We started from a 125-residue nanobody modelled against RP549, an uncharacterized protein from Rickettsia prowazekii.

Target sequence: MKEKNILFFFSFLINYLDNLSKNFCFRDYISFELNLLAETGYKLDLTKCCVSHVTTDLTYVSPKSARALSYKVGKPYRDKLLILPKFLLAKDSEITLEEKKQALTLTNYFFNRYLFHNNRQVKAREEFIEYITNI

Starting nanobody: EVQLVESGGRLVRTGGSLRLSCAASGYTFNLFPMGWFRQAPGKEREVVAAISMSGSSTWYADSVKGRFTISRDNAKNTVYLQMNSLKPEDTAVYYCARGWWEVHGFGDSEWYDYWGQGTQVTVSS

This is the structural model for those sequences.
């Protein structure tokens, strides 16, 4: 299962690299990583706060449940939570450098937890990300 | 830029079949899920079917389950909708859409970020 996930990741990278010289788009890359998590059975649920069920002001992601939390609910626990970058909730917003870092931190956590076994796989993605994004 | 171009809509009789195509360009097609939506006169746009980026998972509105099949050919950057056993209620403009709904449900049109111009399907009695 994890070997299959890695082969799937690399096949996507090959196709993505064909497009890189003209059209690197950070939003598209993060969408790819989120879609890969979902394809392998590890979909994040960012539709509503998992405690209060509100659909607005979603600010954090629980690393344990992979679910969103509102600002009000998550604020007391923010040191234990991942940040939900705002551009994931607004399709046409510009993406700040801080939001790019937040998004990569978010997907890095779930890739390492669910898709990568540790080791070379984690480093390969880190090197690719640094090369593509200079982050 | 991202472009989605639907084709194949036409007039067909009740009980007939029709295959719609959507040609995608301007982005890396196989990194995104895709959907078909429709809008009948006087009604709101509704999801018809959706398909994951690899094609391994599909979703259908209850009204079309068993009659419609979504598929994709990632080598040709094309998504298809095979429509069988057509009914007058299927008359609508059909839209192809690119999704990023891994943060939201498949049927939520708000989370499809690019749309085609639509192709008209008319089912006569």
């Amino acid at each position: 299962m994890k070997e299959k996930n890695i082969l799937f990741f690399f096949s996507f990278l090959i196709n993505y690299l064909d497009n890189l010289s003209k059209n690197f788009c950070f939003r598209d890359y993060i969408s790819f990583e989120l879609n890969l998590l979902a394809e392998t059975g590890y979909k994040l649920d960012l539709t509503k706060c998992c405690v209060s069920h509100v659909t607005t002001d979603l600010t954090y992601v629980s690393p344990k449940s992979a679910r969103a939390l509102s600002y009000k609910v998550g604020k007391p626990y923010r040191d234990k939570l991942l940040i939900l970058p705002k551009f994931l909730l607004a399709k046409d917003s510009e993406i700040t450098l801080e939001e790019k870092k937040q998004a990569l931190t978010l997907t890095n956590y779930f890739f390492n937890r669910y898709l990568f076994h540790n080791n070379r796989q984690v480093k390969a993605r880190e090197e690719f990300i640094e090369y593509i994004t200079n982050i | 830029e991202v472009q989605l171009v639907e084709s194949g809509g036409r007039l067909v009789r009740t009980g007939g079949s029709l295959r719609l195509s959507c040609a995608a360009s301007g982005y890396t097609f196989n990194l995104f899920p895709m959907g078909w939506f429709r809008q009948a006169p006087g009604k709101e746009r509704e999801v018809v079917a959706a398909i994951s980026m690899s094609g391994s998972s599909t979703w259908y509105a209850d009204s079309v389950k068993g009659r419609f099949t979504i598929s994709r050919d990632n080598a040709k950057n094309t998504v298809y909708l095979q429509m069988n056993s057509l009914k007058p209620e299927d008359t609508a403009v059909y839209y192809c859409a690119r999704g990023w709904w891994e943060v939201h449900g498949f049927g939520d049109s708000e989370w499809y970020d690019y749309w085609g111009q639509g192709t008209q399907v008319t089912v006569s009695s």

Every structure and every verdict on binding here came from computation, not experiment. Residues are numbered sequentially along each chain, not by an antibody scheme.

The nanobody sat on a largely helical surface. In CDR1, Leu31 lay against the target's aromatic Phe12, Tyr16 and Phe32. In CDR2, Ser52, Ser54 and Ser56 hydrogen-bonded to target Glu39. In CDR3, Arg98 formed a salt bridge with target Asp28, while Trp100 and Trp111 covered the target's stretch from Phe87 to Lys91. This design served as the current lead until a mutant outranked it.

## Mutant 1: W111Y

The swap W111Y, in CDR3, was predicted to be deleterious. Tryptophan had rested on target Leu88, Leu89 and Lys91, but with tyrosine the nanobody could not be placed reliably. The smaller, more polar ring may have covered that patch less well, though there were no trustworthy contacts to check. The start remained the current lead.

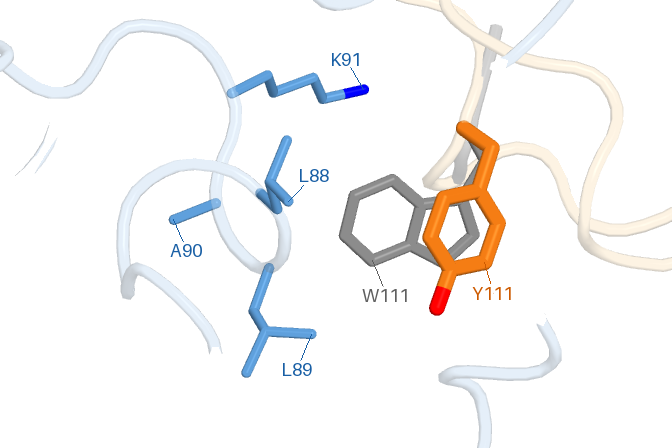
W111Y beside target Leu88, Leu89, Ala90 and Lys91, with the old side chain in gray, the new one in orange and target residues in blue. In every panel, a dashed line is a polar contact in that particular model; the discussion ignores those that don't recur across predictions.

## Mutant 2: L31F, F32H, G105L

With L31F and F32H in CDR1 and G105L in CDR3, the modelled interaction got weaker. Previously, the binder's Leu31 had met the aromatic patch, its Phe32 had leaned on target Asp28, and its Gly105 had grazed target Thr47. The mutant's placement was too uncertain to explain the loss, and no single swap could be blamed. All three were dropped.

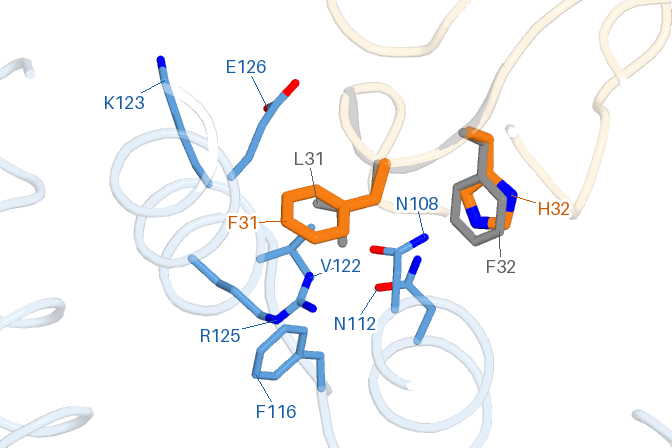
L31F and F32H, with the old binder laid onto the new pose and target residues including Asn108, Asn112, Phe116 and Arg125.

## Mutant 3: L31T, S54T, E102Q

Combining L31T, S54T and E102Q, one in each CDR, made the modelled interaction far stronger. The binder's smaller Thr31 kept only target Phe32 among leucine's partners. Thr54 preserved serine's hydrogen bonds to target Glu39 and added packing against it. Gln102 stayed on target Asn35, left Ala38 and gained a backbone hydrogen bond to Lys43.

Removing a negative charge near target Glu39 may have helped, but this mutant alone could not divide the credit. It became the current lead.

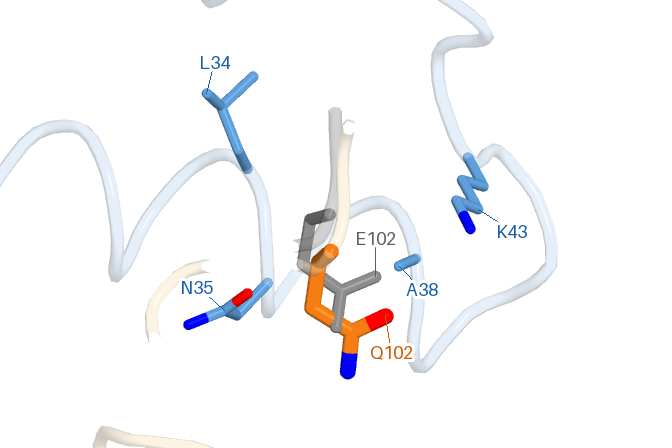
E102Q among target Leu34, Asn35, Ala38 and Lys43.

## Mutant 4: F32Q

In CDR1, F32Q was predicted to be beneficial. The binder's phenylalanine had simply pressed against the charged target residue Asp28. Glutamine hydrogen-bonded to that residue's backbone and to target Ser31. An amide can both donate and accept hydrogen bonds, so it probably suited this polar spot better than a nonpolar ring. The swap was carried forward.

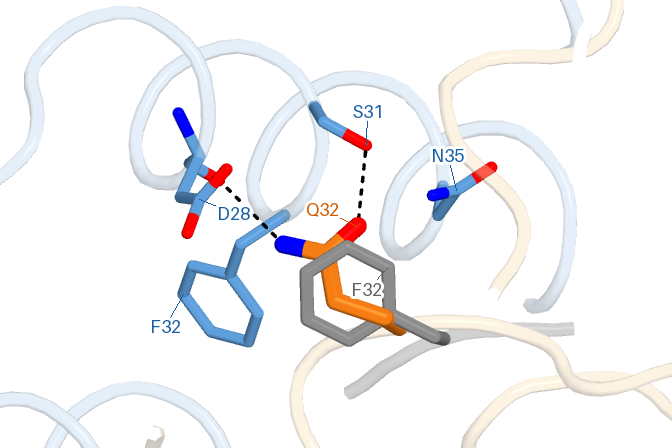
F32Q with target Asp28, Ser31, Phe32 and Asn35.

## Mutant 5: W101V

The modelled interaction stayed about the same after W101V in CDR3. Tryptophan had spanned target Ser31, Leu34, Leu44, Leu46 and Leu88, whereas valine reached only Ser31 and Leu88. Meanwhile, the binder's Thr31 and Gln102 gained backbone hydrogen bonds to target Asn35, which perhaps offset the lost packing. The current lead was unchanged.

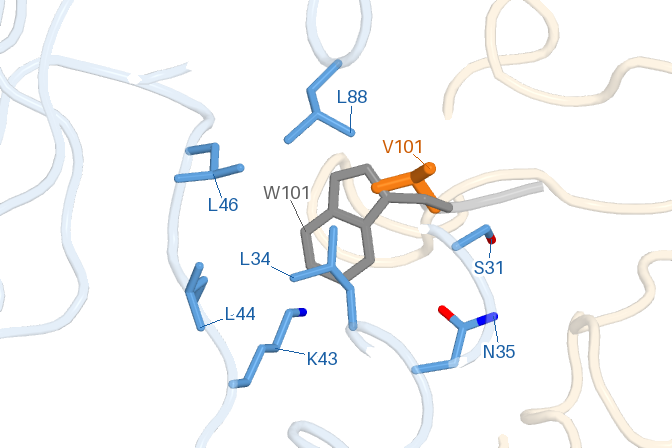
W101V facing target Ser31, Leu34, Leu44, Leu46 and Leu88.

## Mutant 6: W101L

At the same position, W101L strengthened the modelled interaction. Leucine gave up tryptophan's contacts with target Leu44 and Leu46 and its backbone hydrogen bond to Ser31, but still nestled against Ser31, Leu34 and Leu88. The binder's Thr31 and Gln102 again bonded to target Asn35.

Notice the difference from valine: leucine still reached target Leu34. It may have been small enough to let the loops settle, yet long enough to fill the hydrophobic site. This mutant took over as the current lead.

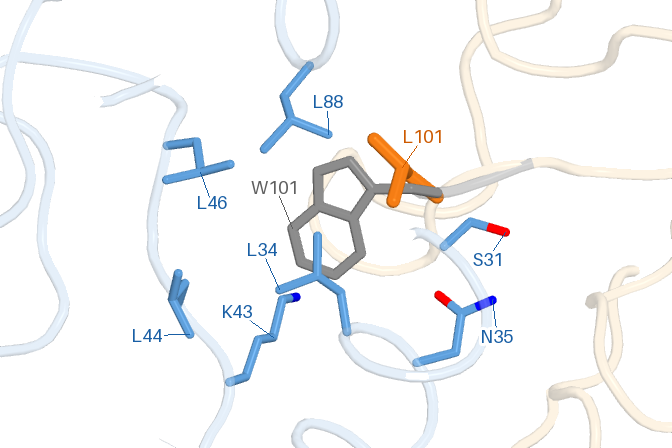
W101L with target Ser31, Leu34, Asn35, Leu44, Leu46 and Leu88.

## Mutant 7: T31L

Restoring the starting CDR1 residue with T31L was predicted to be deleterious. Leucine added target Tyr16 to the Phe12 and Phe32 that threonine touched, but lost the backbone hydrogen bond to Asn35. Next door, the binder's Gln32 lost its bond to target Asp28. The extra bulk plausibly nudged the loop away from its polar partners, so threonine stayed.

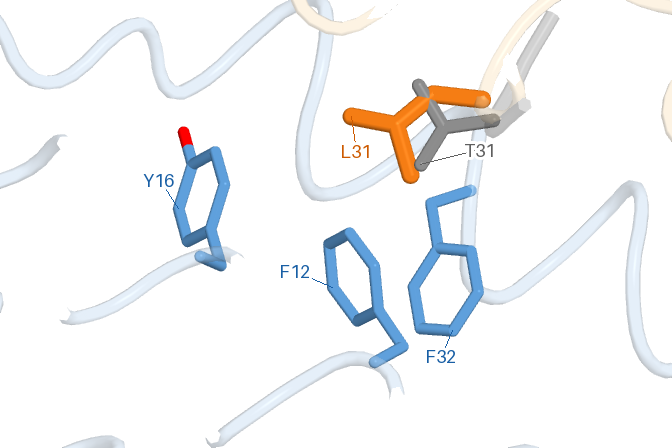
T31L against target Phe12, Tyr16 and Phe32.

## Mutant 8: T54R

For T54R in CDR2, the prediction was neutral. Threonine had hydrogen-bonded to and packed against target Glu39. Arginine formed a salt bridge there, hydrogen-bonded to target Asn5 and lay along Phe8. The cost of ordering and desolvating a long, charged side chain may have cancelled those gains. The current lead kept Thr54.

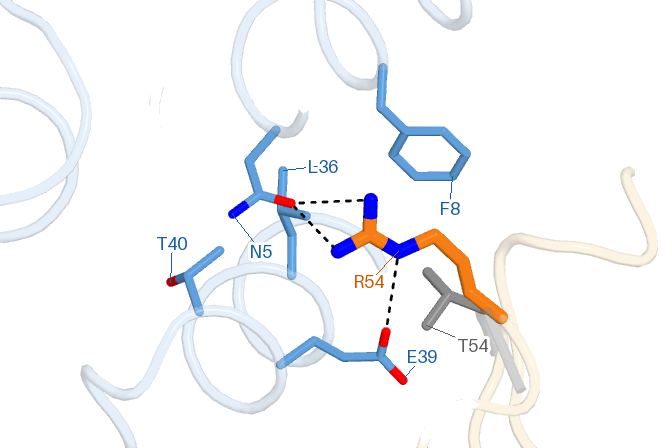
T54R near target Asn5, Phe8, Leu36 and Glu39.

## Mutant 9: L101F

Back in CDR3, L101F weakened the modelled interaction. Phenylalanine touched target Ser31, Leu34 and Leu88, just as leucine had, so its own contacts offered no explanation. Nearby, however, the binder's Trp100 and His104 lost hydrogen bonds to the target backbone at Arg27 and Leu88, respectively. Despite gains in the other loops, the rigid ring may have crowded its neighbours. Leucine was retained.

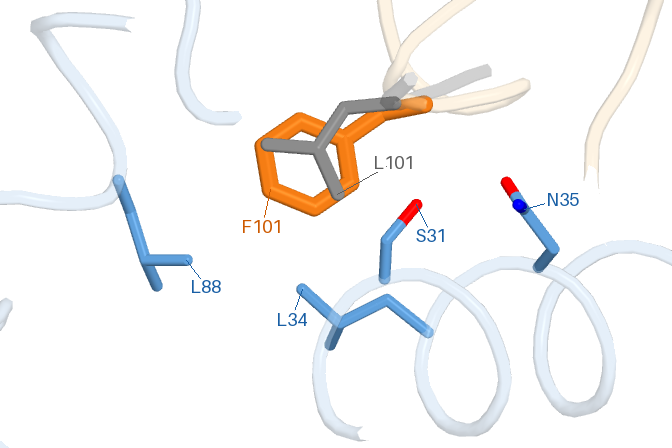
L101F beside target Ser31, Leu34, Asn35 and Leu88.

## Mutant 10: T54S

Returning to serine in CDR2 with T54S was predicted to be neutral. Serine kept the hydrogen bond to target Glu39 and lost threonine's packing against it, suggesting that the methyl group mattered little. Serine, threonine and arginine all engaged that glutamate and fared alike. The current lead stood.

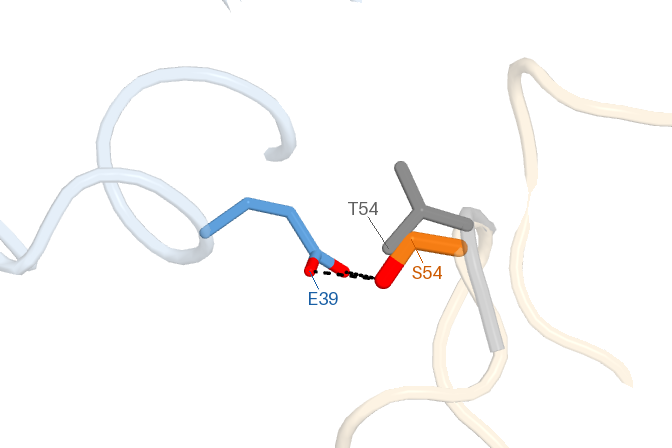
T54S next to target Glu39.

## Mutant 11: N30M

The modelled interaction got slightly stronger with N30M in CDR1. Asparagine had touched target Phe8, while methionine reached both Phe8 and Phe12, and the binder's Met53 also came to rest on Phe8. A flexible, nonpolar side chain fits well against aromatic rings, which could account for the small gain. Met30 joined the current lead.

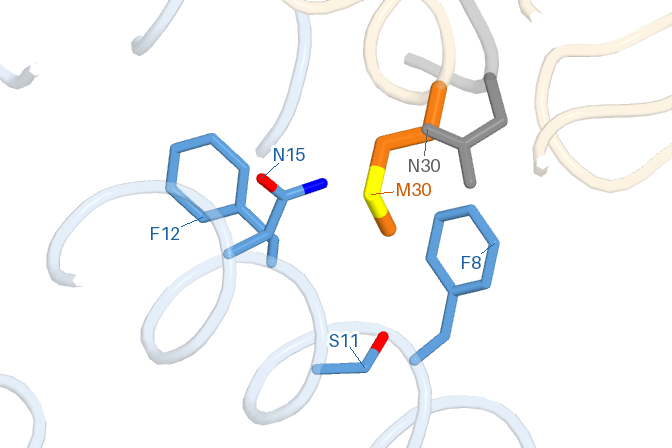
N30M with target Phe8, Ser11, Phe12 and Asn15.

## Mutant 12: M30S, Q32K, S56G

Together, M30S and Q32K in CDR1 and S56G in CDR2 were predicted to be strongly deleterious. The binder's Ser30 only brushed target Phe8, where methionine had covered Phe8 and Phe12. Lys32 still bonded to target Ser31, but traded the hydrogen bond to Asp28's backbone for a salt bridge. Gly56 had no hydroxyl to offer target Glu39.

The new charge pair apparently could not make up for the losses, though each swap's share remained unknown. None was kept.

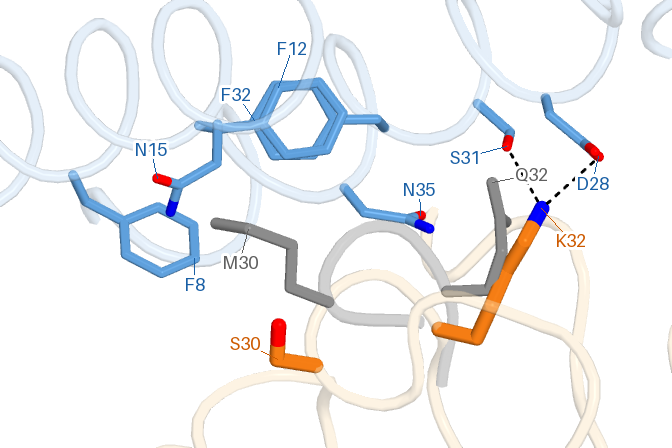
Q32K and M30S with target Phe8, Phe12, Asp28 and Ser31.

## Mutant 13: W100D

After W100D in CDR3, the modelled interaction was far weaker. Tryptophan had packed against target Arg27, Ser31, Phe87, Leu88 and Lys91 and hydrogen-bonded to Arg27's backbone. Aspartate made only a backbone hydrogen bond to Ser31. The nanobody shifted, and its Thr31 and Gln32 lost their hydrogen bonds too.

The large indole probably acted as an anchor across two parts of the target, a job a short, charged side chain could not do. Trp100 stayed.

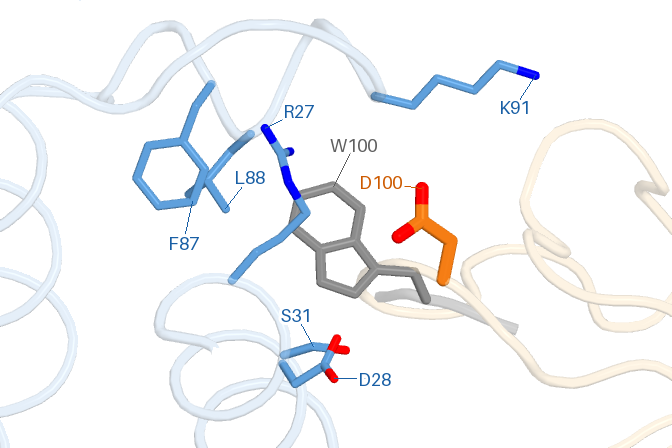
W100D among target Arg27, Ser31, Phe87, Leu88 and Lys91.

## Mutant 14: L101M

The CDR3 swap L101M left the modelled interaction essentially unchanged. Like leucine in the current lead, methionine made a backbone hydrogen bond to target Ser31 and lay against Ser31, Leu34 and Leu88. The site seemed to favor a medium-sized, nonaromatic hydrophobic side chain, and either one qualified. Leucine remained.

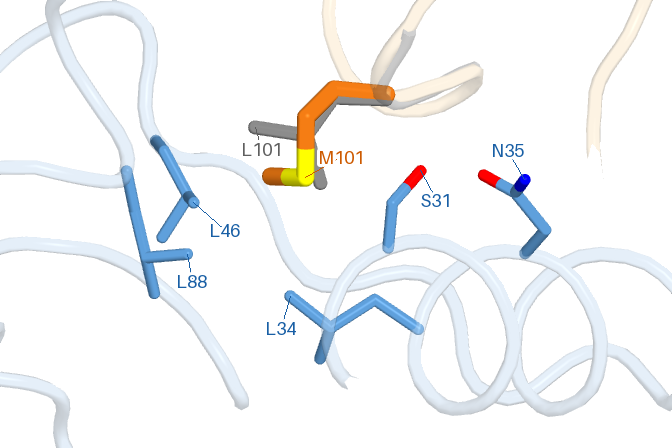
L101M facing target Ser31, Leu34, Leu46 and Leu88.

## Mutant 15: T31F

Placing a ring in CDR1 with T31F was predicted to be deleterious. Phenylalanine kept threonine's contact with target Phe32 and its backbone hydrogen bond to Asn35, and exchanged Phe12 for Phe9, Leu13 and Tyr29. But the binder's Thr28 came off target Phe12, and its Met30 left both Phe8 and Phe12. As with leucine here, a larger residue seemed to gain contacts at its neighbours' expense. The current lead kept threonine.

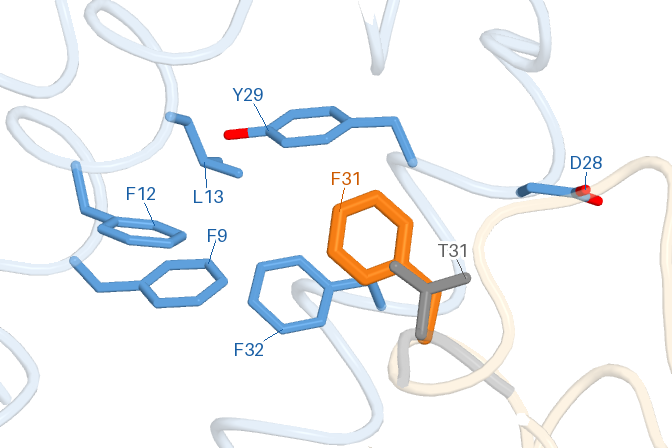
T31F among target Phe9, Phe12, Leu13, Tyr29 and Phe32.

## Mutant 16: V103Q

With V103Q in CDR3, the modelled interaction got stronger. Valine had only skimmed the target around Leu34, Ala38 and the loop from Lys43 to Thr47. Glutamine settled against Lys43, and the binder's Gln32 gained a hydrogen bond to target Asn35, although some contacts elsewhere were lost. A longer, polar side chain may have been a better match for this lysine-bearing loop. The swap was kept.

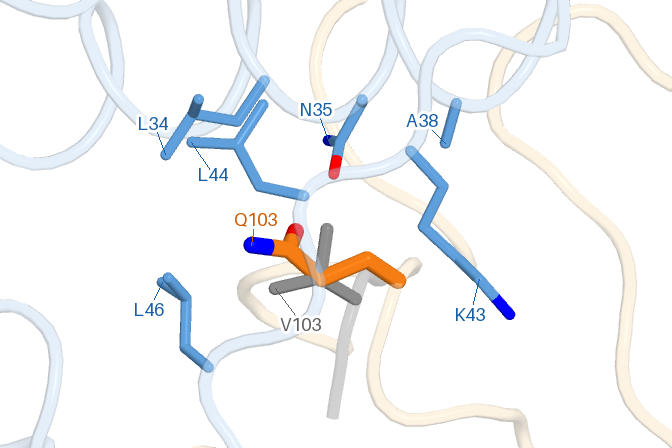
V103Q near target Leu34, Ala38, Lys43, Leu44 and Leu46.

## The design and its target

The V103Q mutant was the best overall, with a confidently predicted interface and a far stronger modelled interaction than the start. It carried N30M, L31T, F32Q, S54T, W101L, E102Q and V103Q.

Final sequence: EVQLVESGGRLVRTGGSLRLSCAASGYTFMTQPMGWFRQAPGKEREVVAAISMTGSSTWYADSVKGRFTISRDNAKNTVYLQMNSLKPEDTAVYYCARGWLQQHGFGDSEWYDYWGQGTQVTVSS

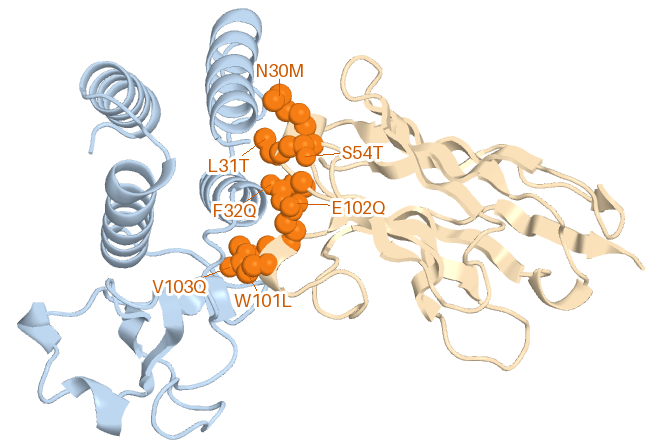
The whole final complex, with the target in pale blue, the binder in pale orange and side chains that differ from the start as orange spheres.

So what did this target want from a binder? In CDR3, the predictions favored a large aromatic anchor, Trp100, between target Arg27 and the Phe87 to Lys91 stretch. Beside it, they preferred leucine or methionine at 101 against target Leu34 and Leu88, and glutamine over valine at 103 by target Lys43. The binder's Gln102 contacted target Asn35 and Glu39, but was never tested alone.

In CDR1, they favored a compact threonine at 31, a hydrogen-bonding glutamine at 32 facing target Asp28 and Ser31, and, slightly, methionine at 30 on target Phe8 and Phe12. In CDR2, the favored design surrounded target Glu39 with hydroxyls from positions 52, 54 and 56, with 54 tolerant of change.

The predictions argued against aspartate at binder position 100, tyrosine in place of Trp111, aromatic rings at 101 and bulky residues at 31. At those last two positions, they favored a side chain that fitted alongside its neighbours over one that simply reached more of the target.